Antibody design against a putative Streptomyces MutT family protein

The target was a putative MutT family protein from an unclassified Streptomyces.

Target sequence (residues unprefixed): MTGEESRYTLPVHVHVLVRSGDRVLLLRRSDQLPGGGRWQLPGGHLEEGESVPAAAARELAEETGLFVQEADLRFVHATHYRTSMGAGRLALFFLAGHCTGSVRNLEPDRCRETGFFAMDDLPSGLLPDTARALAAGGDAFSTAGWDPAPDPAPR

Starting Fv (heavy chain H:, light chain L:, each numbered sequentially): VH: EVQLLESGGGLEQPGGSLRLSCVVSGFKLNRYYNNWVRQAPGKGLEWVAIIDDFDGEKYHADSVKGRFTISRDDSKNTLFLQMNNLRAEDTAVYYCTTSYDDPDYITIGFWGQGTLVTVSS VL: DIVMTQSPLSLPVSPGEPASISCRSTQSLLFNGGNILDWYLQKPGQSPQLLIYLASFRASGVPDRFSGSGSGTYFTLKISRVEAEDFGVYYCVQGAKVPITFGQGTKLEIK

Structure prediction before any mutation:
């Protein structure tokens, strides 16, 4: 092995809150995917070569056809979480300001339906990270799954 | 439309080796956690190994650690289980599965139809 | 490791009658705000199929006669009226910690 020692890396996920009054946009995962029928915020992975706000705007457009300018995205929350396998991940949440377009389901092989839901009448099958983000008060940062160690198996 | 098809099972002697394959269609395997789960004849289900959806980090059950290796070929959308130094207690139907870990938990969602491994002296 | 214990291991029932299966874990299955406990049905000659996830949510296509409840270390699967297609072996499984562990199975069989 002749390369330099690599640094620890982790996935970054971006998520977008789109509101209409007191309602929030949610996407229902396709039945043909693991976890099918559950509801989540629009979002996805940060990819190489793009900024975090660019990724948030891109994912929103790809999934729904809504366009938001990066300047109209407001950071609202971050979660540094650990999976049950012990892998660390970073989820970043943005509130979309002014959007143009109408909501569509642009990835029907991955998304079964879309909907706006009142915050006091959210659907029952929310993915846990979505539920946590929607329940976060004014806190900018949270952690999940880091204590207690060492519950995950090695490696 | 979604399919997980296992192959490579068969009869082997103790100390021998087998390689199981699972060809997946209908979704990209590397976007989800992938598992092997086995079921000995007349017995319950036992998790064998998992490979993650990011760097291919691998975890194996203690009963198979050092003998079995899970792996994935993303270009062929195929999951593998290399089984070395087989023992009679490895006799089971082996299921290829996927699981969803978004973001905080693992739920096994899709299952193949299974491939039988028999280890007998 | 988290040990999962199901009760009963065999449950004879007549079609049309209710059924109830319990599952107990040696550790809390609450992980990051969710109860990470799933229920599966394995019919004879078939692969397991998901019925209930996160303790209480029905998987897509699962009839509403199936319901899950519980929290922490004790969980219950109920069938309000057993149908002919419901016979088979039911498993609970935890995904809160690696290694993933299954209950022993409960065989639901015709009385």
């Amino acid at each position: 092995m002749t390369g330099e020692e690599s640094r620890y890396t982790l996935p970054v996920h971006v998520h977008v809150l789109v509101r209409s009054g007191d309602r929030v946009l949610l996407l229902r995962r396709s039945d043909q995917l693991p976890g099918g029928g559950r509801w989540q915020l629009p979002g996805g992975h940060l990819e190489e070569g793009e900024s975090v706000p660019a990724a948030a705007a891109r994912e929103l457009a790809e999934e729904t056809g809504l366009f938001v300018q990066e300047a109209d995205l407001r950071f609202v929350h971050a979660t540094h979480y650990r999976t049950s396998m012990g892998a660390g991940r970073l989820a970043l949440f943005f509130l979309a300001g002014h959007c143009t377009g109408s909501v569509r389901n642009l990835e029907p092989d991955r998304c079964r339906e879309t909907g706006f839901f009142a915050m006091d009448d959210l659907p029952s099958g929310l993915l846990p990270d979505t539920a946590r983000a929607l329940a976060a008060g004014g806190d900018a940062f949270s952690t999940a799954g880091w204590d207690p160690a060492p519950d995950p198996a090695p490696r | 439309e979604v399919q997980l098809l296992e192959s490579g099972g068969g009869l082997e002697q103790p100390g021998g080796s087998l390689r199981l394959s699972c060809v997946v269609s209908g979704f990209k395997l590397n976007r989800y956690y992938n598992n092997w789960v086995r079921q000995a004849p007349g017995k319950g289900l036992e998790w064998v190994a998992i490979i993650d959806d990011f760097d291919g980090e691998k975890y194996h059950a203690d009963s198979v650690k050092g003998r079995f290796t899970i792996s994935r070929d993303d270009s062929k959308n195929t999951l593998f289980l290399q089984m070395n130094n087989l023992r009679a207690e490895d006799t089971a139907v082996y299921y290829c599965t996927t699981s969803y870990d978004d973001p905080d938990y693992i739920t096994i969602g899709f299952w193949g139809q299974g491939t039988l491994v028999t280890v007998s002296s | 490791d988290i040990v999962m214990t199901q009760s009963p291991l065999s449950l004879p029932v007549s079609p049309g009658e209710p059924a109830s299966i319990s599952c107990r874990s040696t550790q809390s299955l609450l992980f990051n705000g969710g109860n990470i406990l799933d229920w599966y049905l394995q019919k004879p000659g078939q692969s397991p199929q998901l019925l209930i996830y996160l303790a209480s949510f029905r998987a897509s296509g699962v009839p509403d006669r199936f319901s899950g409840s519980g929290s922490g270390t004790y969980f219950t699967l109920k069938i309000s009226r057993v149908e002919a297609e419901d016979f088979g072996v039911y498993y609970c499984v935890q995904g809160a910690k690696v290694p993933i562990t299954f209950g022993q199975g409960t065989k639901l069989e015709i009385k």

Every structure and binding outcome here was computed rather than measured.

The first mutant was H:G109D/L:V98L. H:G109, in CDR-H3, had no stable contact, and L:V98, in CDR-L3, rested on M85. Our calculations indicated that the pair favored complex formation, and it became the baseline, the design to beat. H:D109 met P34, hydrogen-bonded to the G35 backbone and formed a salt bridge with R38, while L:L98 stayed on M85. The new polar contacts plausibly helped, though neither swap was tested alone.

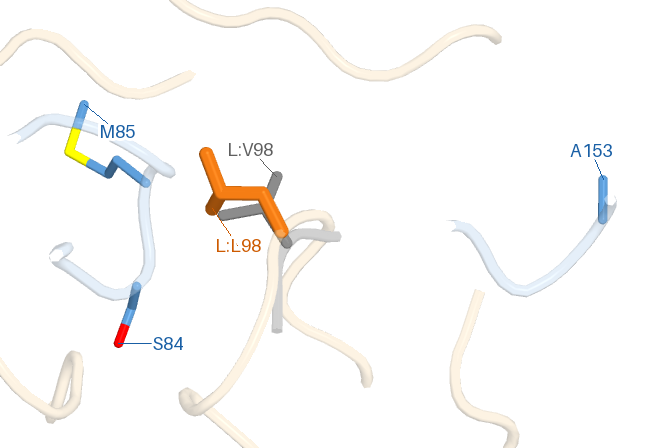
L:V98L near S84, M85 and A153, with the old side chain gray, the new one orange and target residues blue. In every panel, a dashed line is a polar contact in that particular model; the discussion ignores those that don't recur across predictions.

In H:D55S/L:G95N, the CDR-H2 aspartate had no lasting contact, and the CDR-L3 glycine bonded to S84 through its backbone. The predicted change in binding was an increase, and both swaps were kept. H:S55 remained free and L:N95 retained the backbone bond, so local contacts explained little. Elsewhere, a salt bridge between H:D101 and R89 may have contributed.

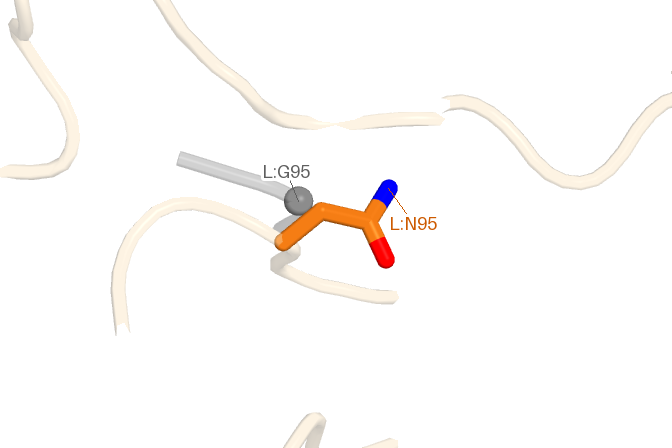
L:G95N, with no target residue near enough to draw.

H:I106N/H:F110N replaced two CDR-H3 hydrophobes: H:I106 lay against M85, and H:F110 covered Q32, L33 and P34. Predicted binding deteriorated, so the baseline stood. H:N106 hydrogen-bonded to S84 and H:N110 to the Q32 backbone, but their packing against M85 and L33 disappeared. Polar groups must shed water to bond, so the exchange probably did not repay the lost nonpolar contact.

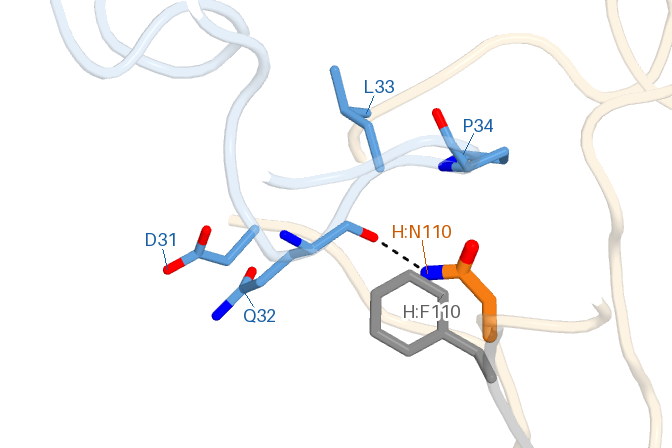
H:F110N beside D31, Q32, L33 and P34.

H:F110Y/L:F31L changed the same ring over Q32, L33 and P34, along with a CDR-L1 ring touching T83, S84 and G145. This variant's interface was predicted to bind far worse, and it was dropped. H:Y110 kept its packing and added bonds to the D31 and Q32 backbone, whereas L:L31 reached only S84. The reduced light-chain contact was the more visible cost, although the added hydroxyl could not be cleared of blame.

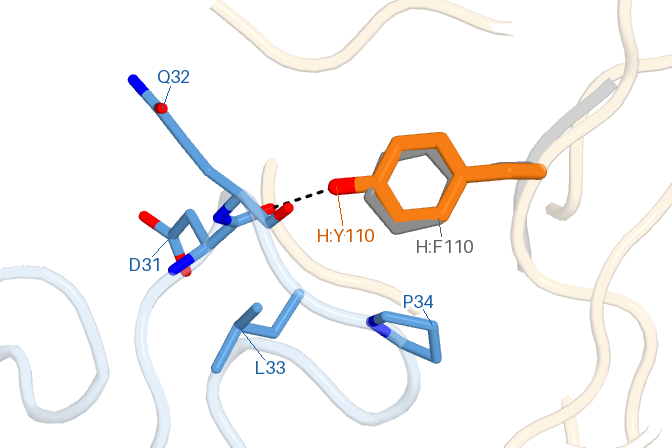
H:F110Y beside D31, Q32, L33 and P34.

Next came H:Y33H/H:F110Q. H:Y33, in CDR-H1, hydrogen-bonded to T83 and leaned on M85, while H:F110 again covered Q32 to P34. Next to the baseline, the variant was predicted to bind far worse and was discarded. H:H33 kept M85 but lost T83, perhaps because histidine is shorter. H:Q110 touched L33 and P34 and bonded to the L33 backbone. Every replacement of H:F110 had added polarity and backbone bonding in a losing mutant, though always with a second swap.

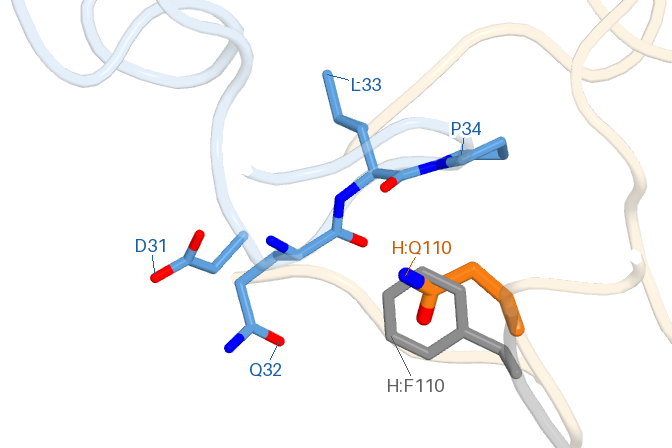
H:F110Q beside D31, Q32, L33 and P34.

H:F54R/H:Y100I altered a CDR-H2 ring on L10 and P11 and a CDR-H3 ring spanning R29, P34, G35 and L127. Modelled binding was greatly diminished, and the baseline stayed. H:R54 left L10, retained P11 and bonded to the target's H45, while H:I100 held only P34 and G35. Isoleucine probably lacked the reach and flat face that let tyrosine lie against an arginine.

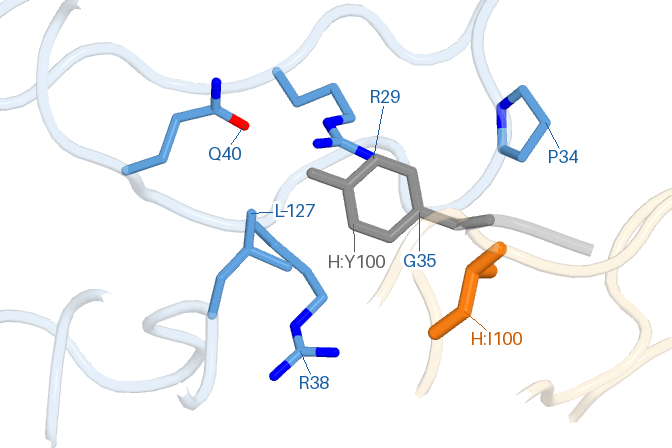
H:Y100I among R29, P34, G35, R38, Q40 and L127.

In H:P103I/H:D109L, the CDR-H3 proline sat against Y81 and D129, and the aspartate touched P34 and bonded to the G35 backbone. Our calculations indicated that these swaps strongly disfavored complex formation, so neither was kept. H:I103 contacted L127 instead, and H:L109 met L33 and P34 without the hydrogen bond. Added hydrophobicity apparently could not replace the original fit.

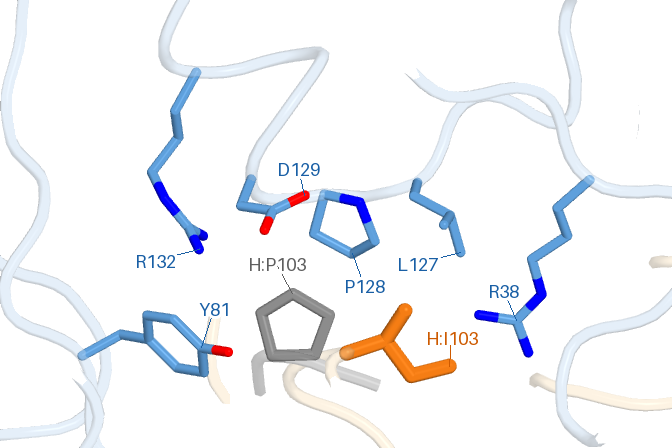
H:P103I near Y81, L127, P128 and D129.

H:F27S/L:S60Y exchanged a CDR-H1 ring on L33 and P34 and a CDR-L2 serine hydrogen-bonded to D31. The predicted change in binding was a large decrease, and the mutant was set aside. H:S27 made no stable contact, and L:Y60 merely rested against D31. Losing either the nonpolar cover or the short polar link could have been responsible.

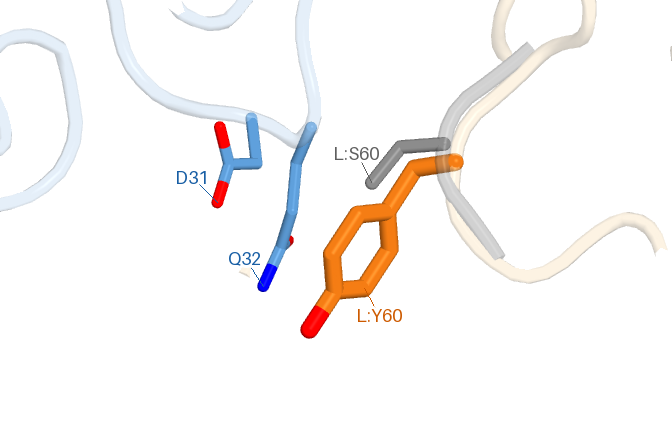
L:S60Y near D31 and Q32, with the old binder overlaid on the new pose.

H:E57K/H:S99M/H:D102S/H:P103L followed. H:E57, in CDR-H2, had no regular partner. In CDR-H3, H:S99 grazed P34, H:D102 grazed L127 and P128, and H:P103 contacted Y81 and D129. Predicted binding improved, giving a new baseline. H:L103 preserved the Y81 and D129 contacts that isoleucine had lost, while H:K57 stayed free and H:M99 and H:S102 remained marginal. The contacts did not explain the gain, though removing an acid near D129 may have eased repulsion.

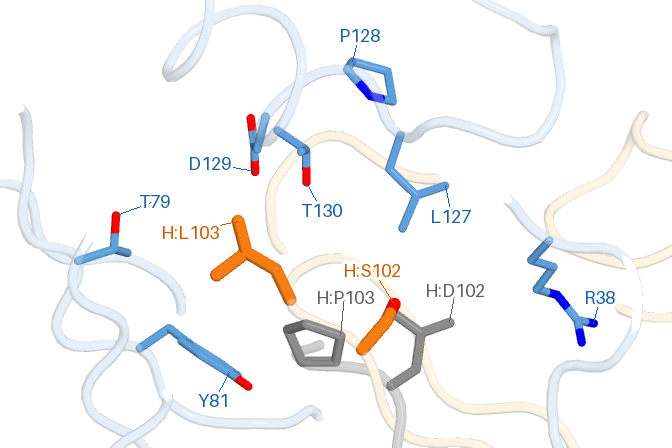
H:P103L and H:D102S near Y81, L127, P128 and D129.

In H:G26M/H:F54E/H:T98L/H:D104R, H:G26 had skimmed Q32 and L33, H:F54 had covered T9, L10 and P11, H:T98 had brushed P34, and H:D104 had rested on L127. This variant's interface was predicted to bind far worse, leaving the baseline unchanged. The complex could not be modelled reliably, so no new contacts could be read. Placing a charge on the largely nonpolar patch under H:F54 was one possible cause.

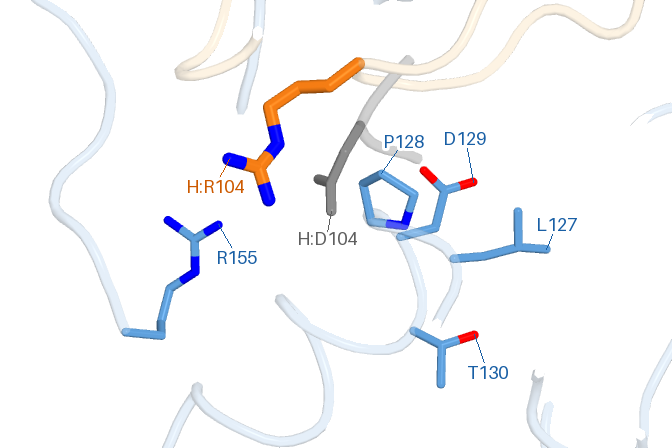
H:D104R near L127, P128, D129 and T130.

H:D104G/H:I106G removed two CDR-H3 side chains, which touched L127 and M85, respectively. Next to the baseline, the variant was predicted to bind better and replaced it. The binder shifted on the target: H:G104 lay loosely along Y81 to S84, and H:G106 had no lasting contact. H:T98 now met P34, H:M99 reached M85, and H:Y100 bonded to Q40. The glycines probably let the loop reseat, with methionine supplying M85 contact in place of isoleucine.

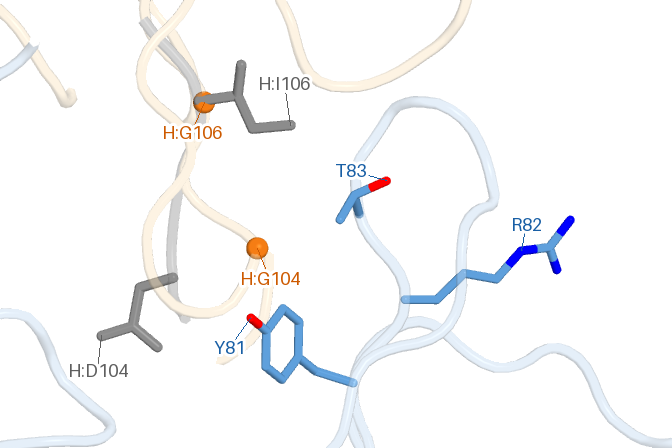
H:D104G and H:I106G near Y81, R82 and T83, with the old binder overlaid on the new pose.

In H:D53G/H:K58S/H:Y100D/L:G33N, H:D53 of CDR-H2 paired with R89, H:K58 was free, and L:G33 of CDR-L1 skimmed P128. H:Y100 lay against R29, P34, G35 and R38 and bonded to Q40. Modelled binding was sharply diminished, and the mutant was dropped. H:G53, H:S58 and L:N33 held no stable contacts. H:D100 formed a salt bridge with R29 but otherwise kept only P34, which apparently could not offset losing the broad ring and the H:D53 pairing.

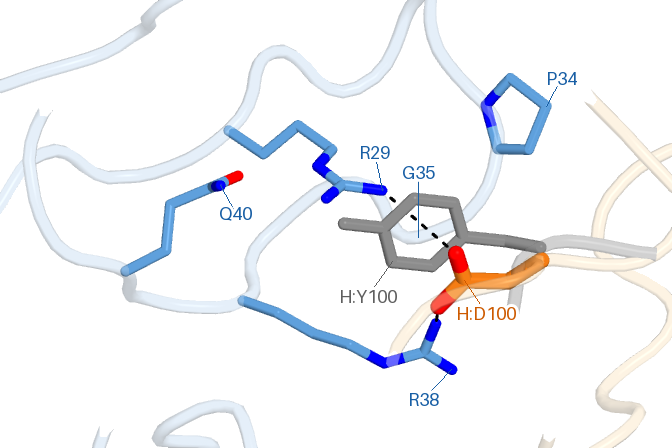
H:Y100D among R29, P34, G35, R38 and Q40.

L:G34L/L:K97Q changed a CDR-L1 glycine just reaching P128 and a CDR-L3 lysine just reaching S84. Our calculations indicated that the pair disfavored complex formation, so the baseline held. L:L34 settled against P128 and L:Q97 stayed marginal, but H:M99 lost M85, H:L103 lost F93, and H:Y105 lost its bond to D129. The leucine's bulk may have disturbed CDR-H3.

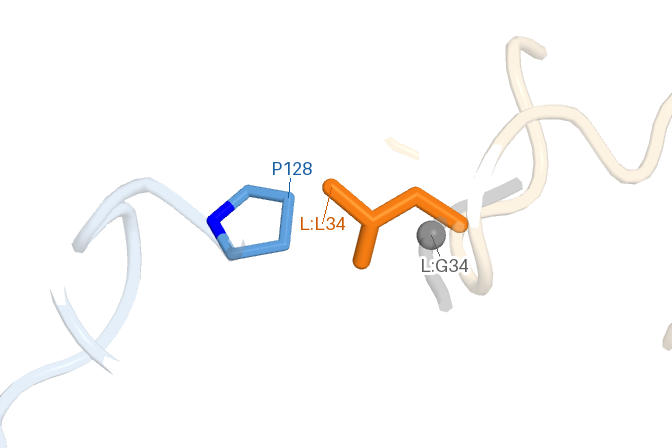
L:G34L beside P128.

L:I36E/L:K97Q combined that lysine swap, at the edge of S84, with one at a CDR-L1 position lacking stable contact. No real change in binding was predicted, and the mutant was not adopted. L:E36 found no partner and L:Q97 still only brushed S84. This pointed to L:G34L as the likelier cause of the preceding loss.

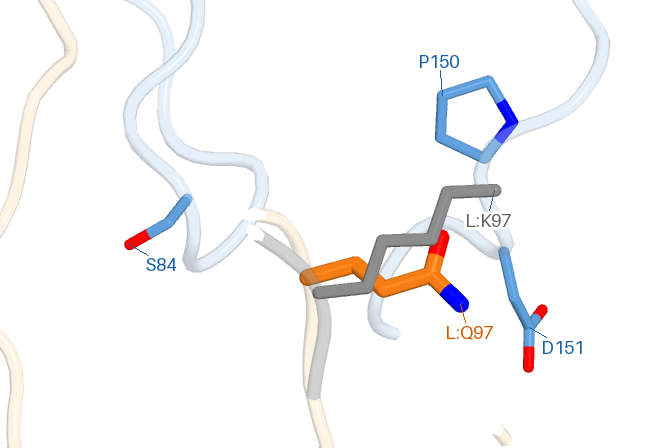
L:K97Q near S84, P150 and D151.

H:K58T/L:K97Q replaced the free CDR-H2 lysine and the lysine bordering S84. Predicted binding remained comparable, and the baseline was retained. Neither new residue gained a contact, suggesting peripheral positions. The bond from H:Y105 to D129 vanished here too, so it seemed dispensable.

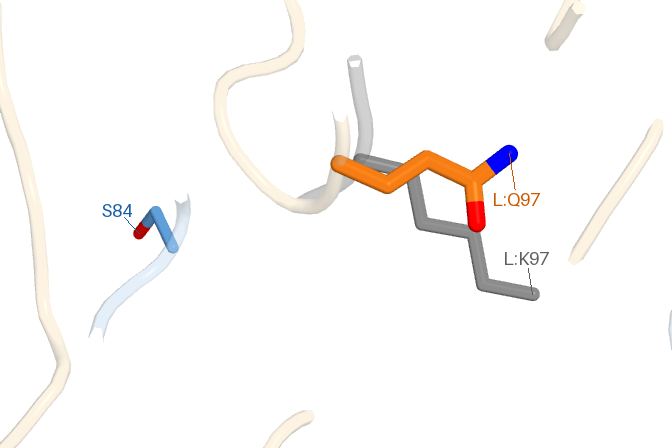
L:K97Q beside S84.

H:D53Y/H:M99G replaced the aspartate paired with R89 and the methionine on M85. This variant's interface was predicted to bind worse, and it was discarded. H:Y53 only skirted the target's H13, H45 and R89, and H:G99 only grazed P34. H:D101 picked up R89, but that evidently did not make up for the lost charge pair and methionine packing.

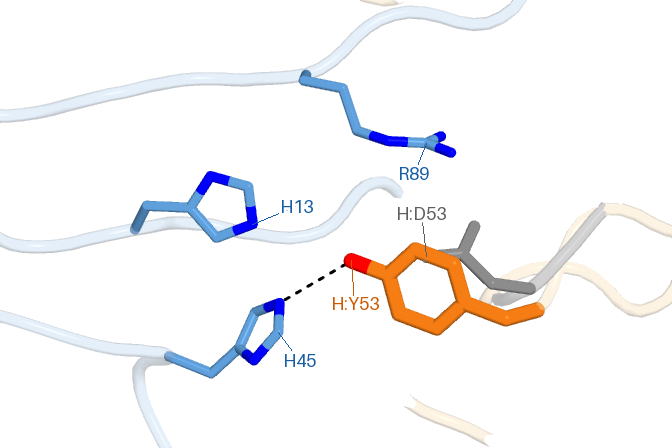
H:D53Y near the target's H13, H45 and R89.

H:R31D/H:K58T changed a CDR-H1 arginine lying near the like-charged R110, together with the free H:K58. Next to the baseline, the variant was predicted to bind about equally well and was not taken forward. Neither H:D31 nor H:T58 made a stable contact. No salt bridge replaced the repulsion, which had probably been weak.

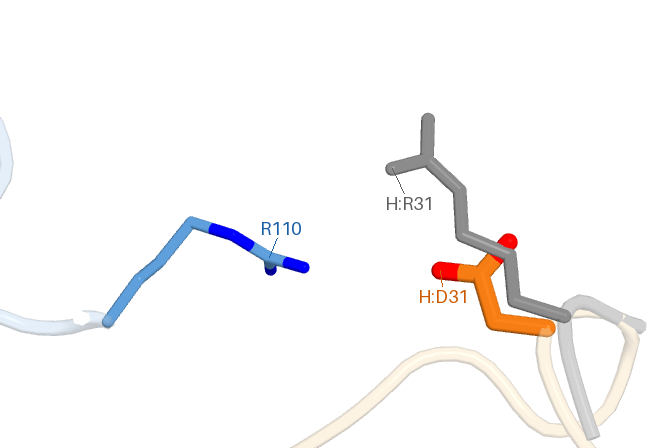
H:R31D near R110.

The best design was therefore the baseline established by H:D104G/H:I106G. It also carried H:D55S/H:E57K/H:S99M/H:D102S/H:P103L/H:G109D/L:G95N/L:V98L and was predicted to bind far better than the start, with a confidently modelled interface.

Final design: VH: EVQLLESGGGLEQPGGSLRLSCVVSGFKLNRYYNNWVRQAPGKGLEWVAIIDDFSGKKYHADSVKGRFTISRDDSKNTLFLQMNNLRAEDTAVYYCTTMYDSLGYGTIDFWGQGTLVTVSS VL: DIVMTQSPLSLPVSPGEPASISCRSTQSLLFNGGNILDWYLQKPGQSPQLLIYLASFRASGVPDRFSGSGSGTYFTLKISRVEAEDFGVYYCVQNAKLPITFGQGTKLEIK

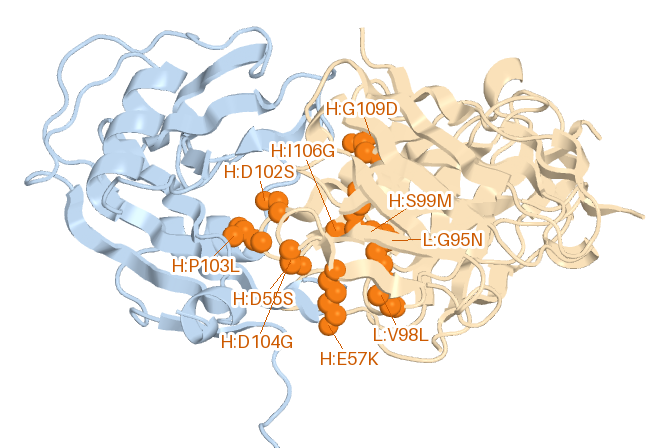
The final complex, with the target pale blue, the binder pale orange and changed side chains as orange spheres.

The predictions favored aromatic cover over the target's Q32 to P34 loop, from H:F27, H:Y32 and H:F110, and over T9 to P11, from H:F54. They favored tyrosine at H:100, spanning R29 to Q40, and at H:33, bonding to T83. Nonpolar side chains suited M85 (H:I50, H:M99, L:L98) and the Y81, F93 and L127 patch (H:L103), while L:F31 covered A144 and G145. The favored polar partners were aspartates at H:52 and H:53 for R89, aspartate at H:109 for the G35 backbone, and serine at L:60 for D31. Glycines at H:104 and H:106 appeared to help CDR-H3 settle.

The predictions argued against trading interface rings for smaller or more polar groups, even ones that gained bonds, and against bulk at L:34. Swaps at H:31, H:58, L:36 and L:97 made little predicted difference. Because swaps always came in groups, each single-position preference remained an inference.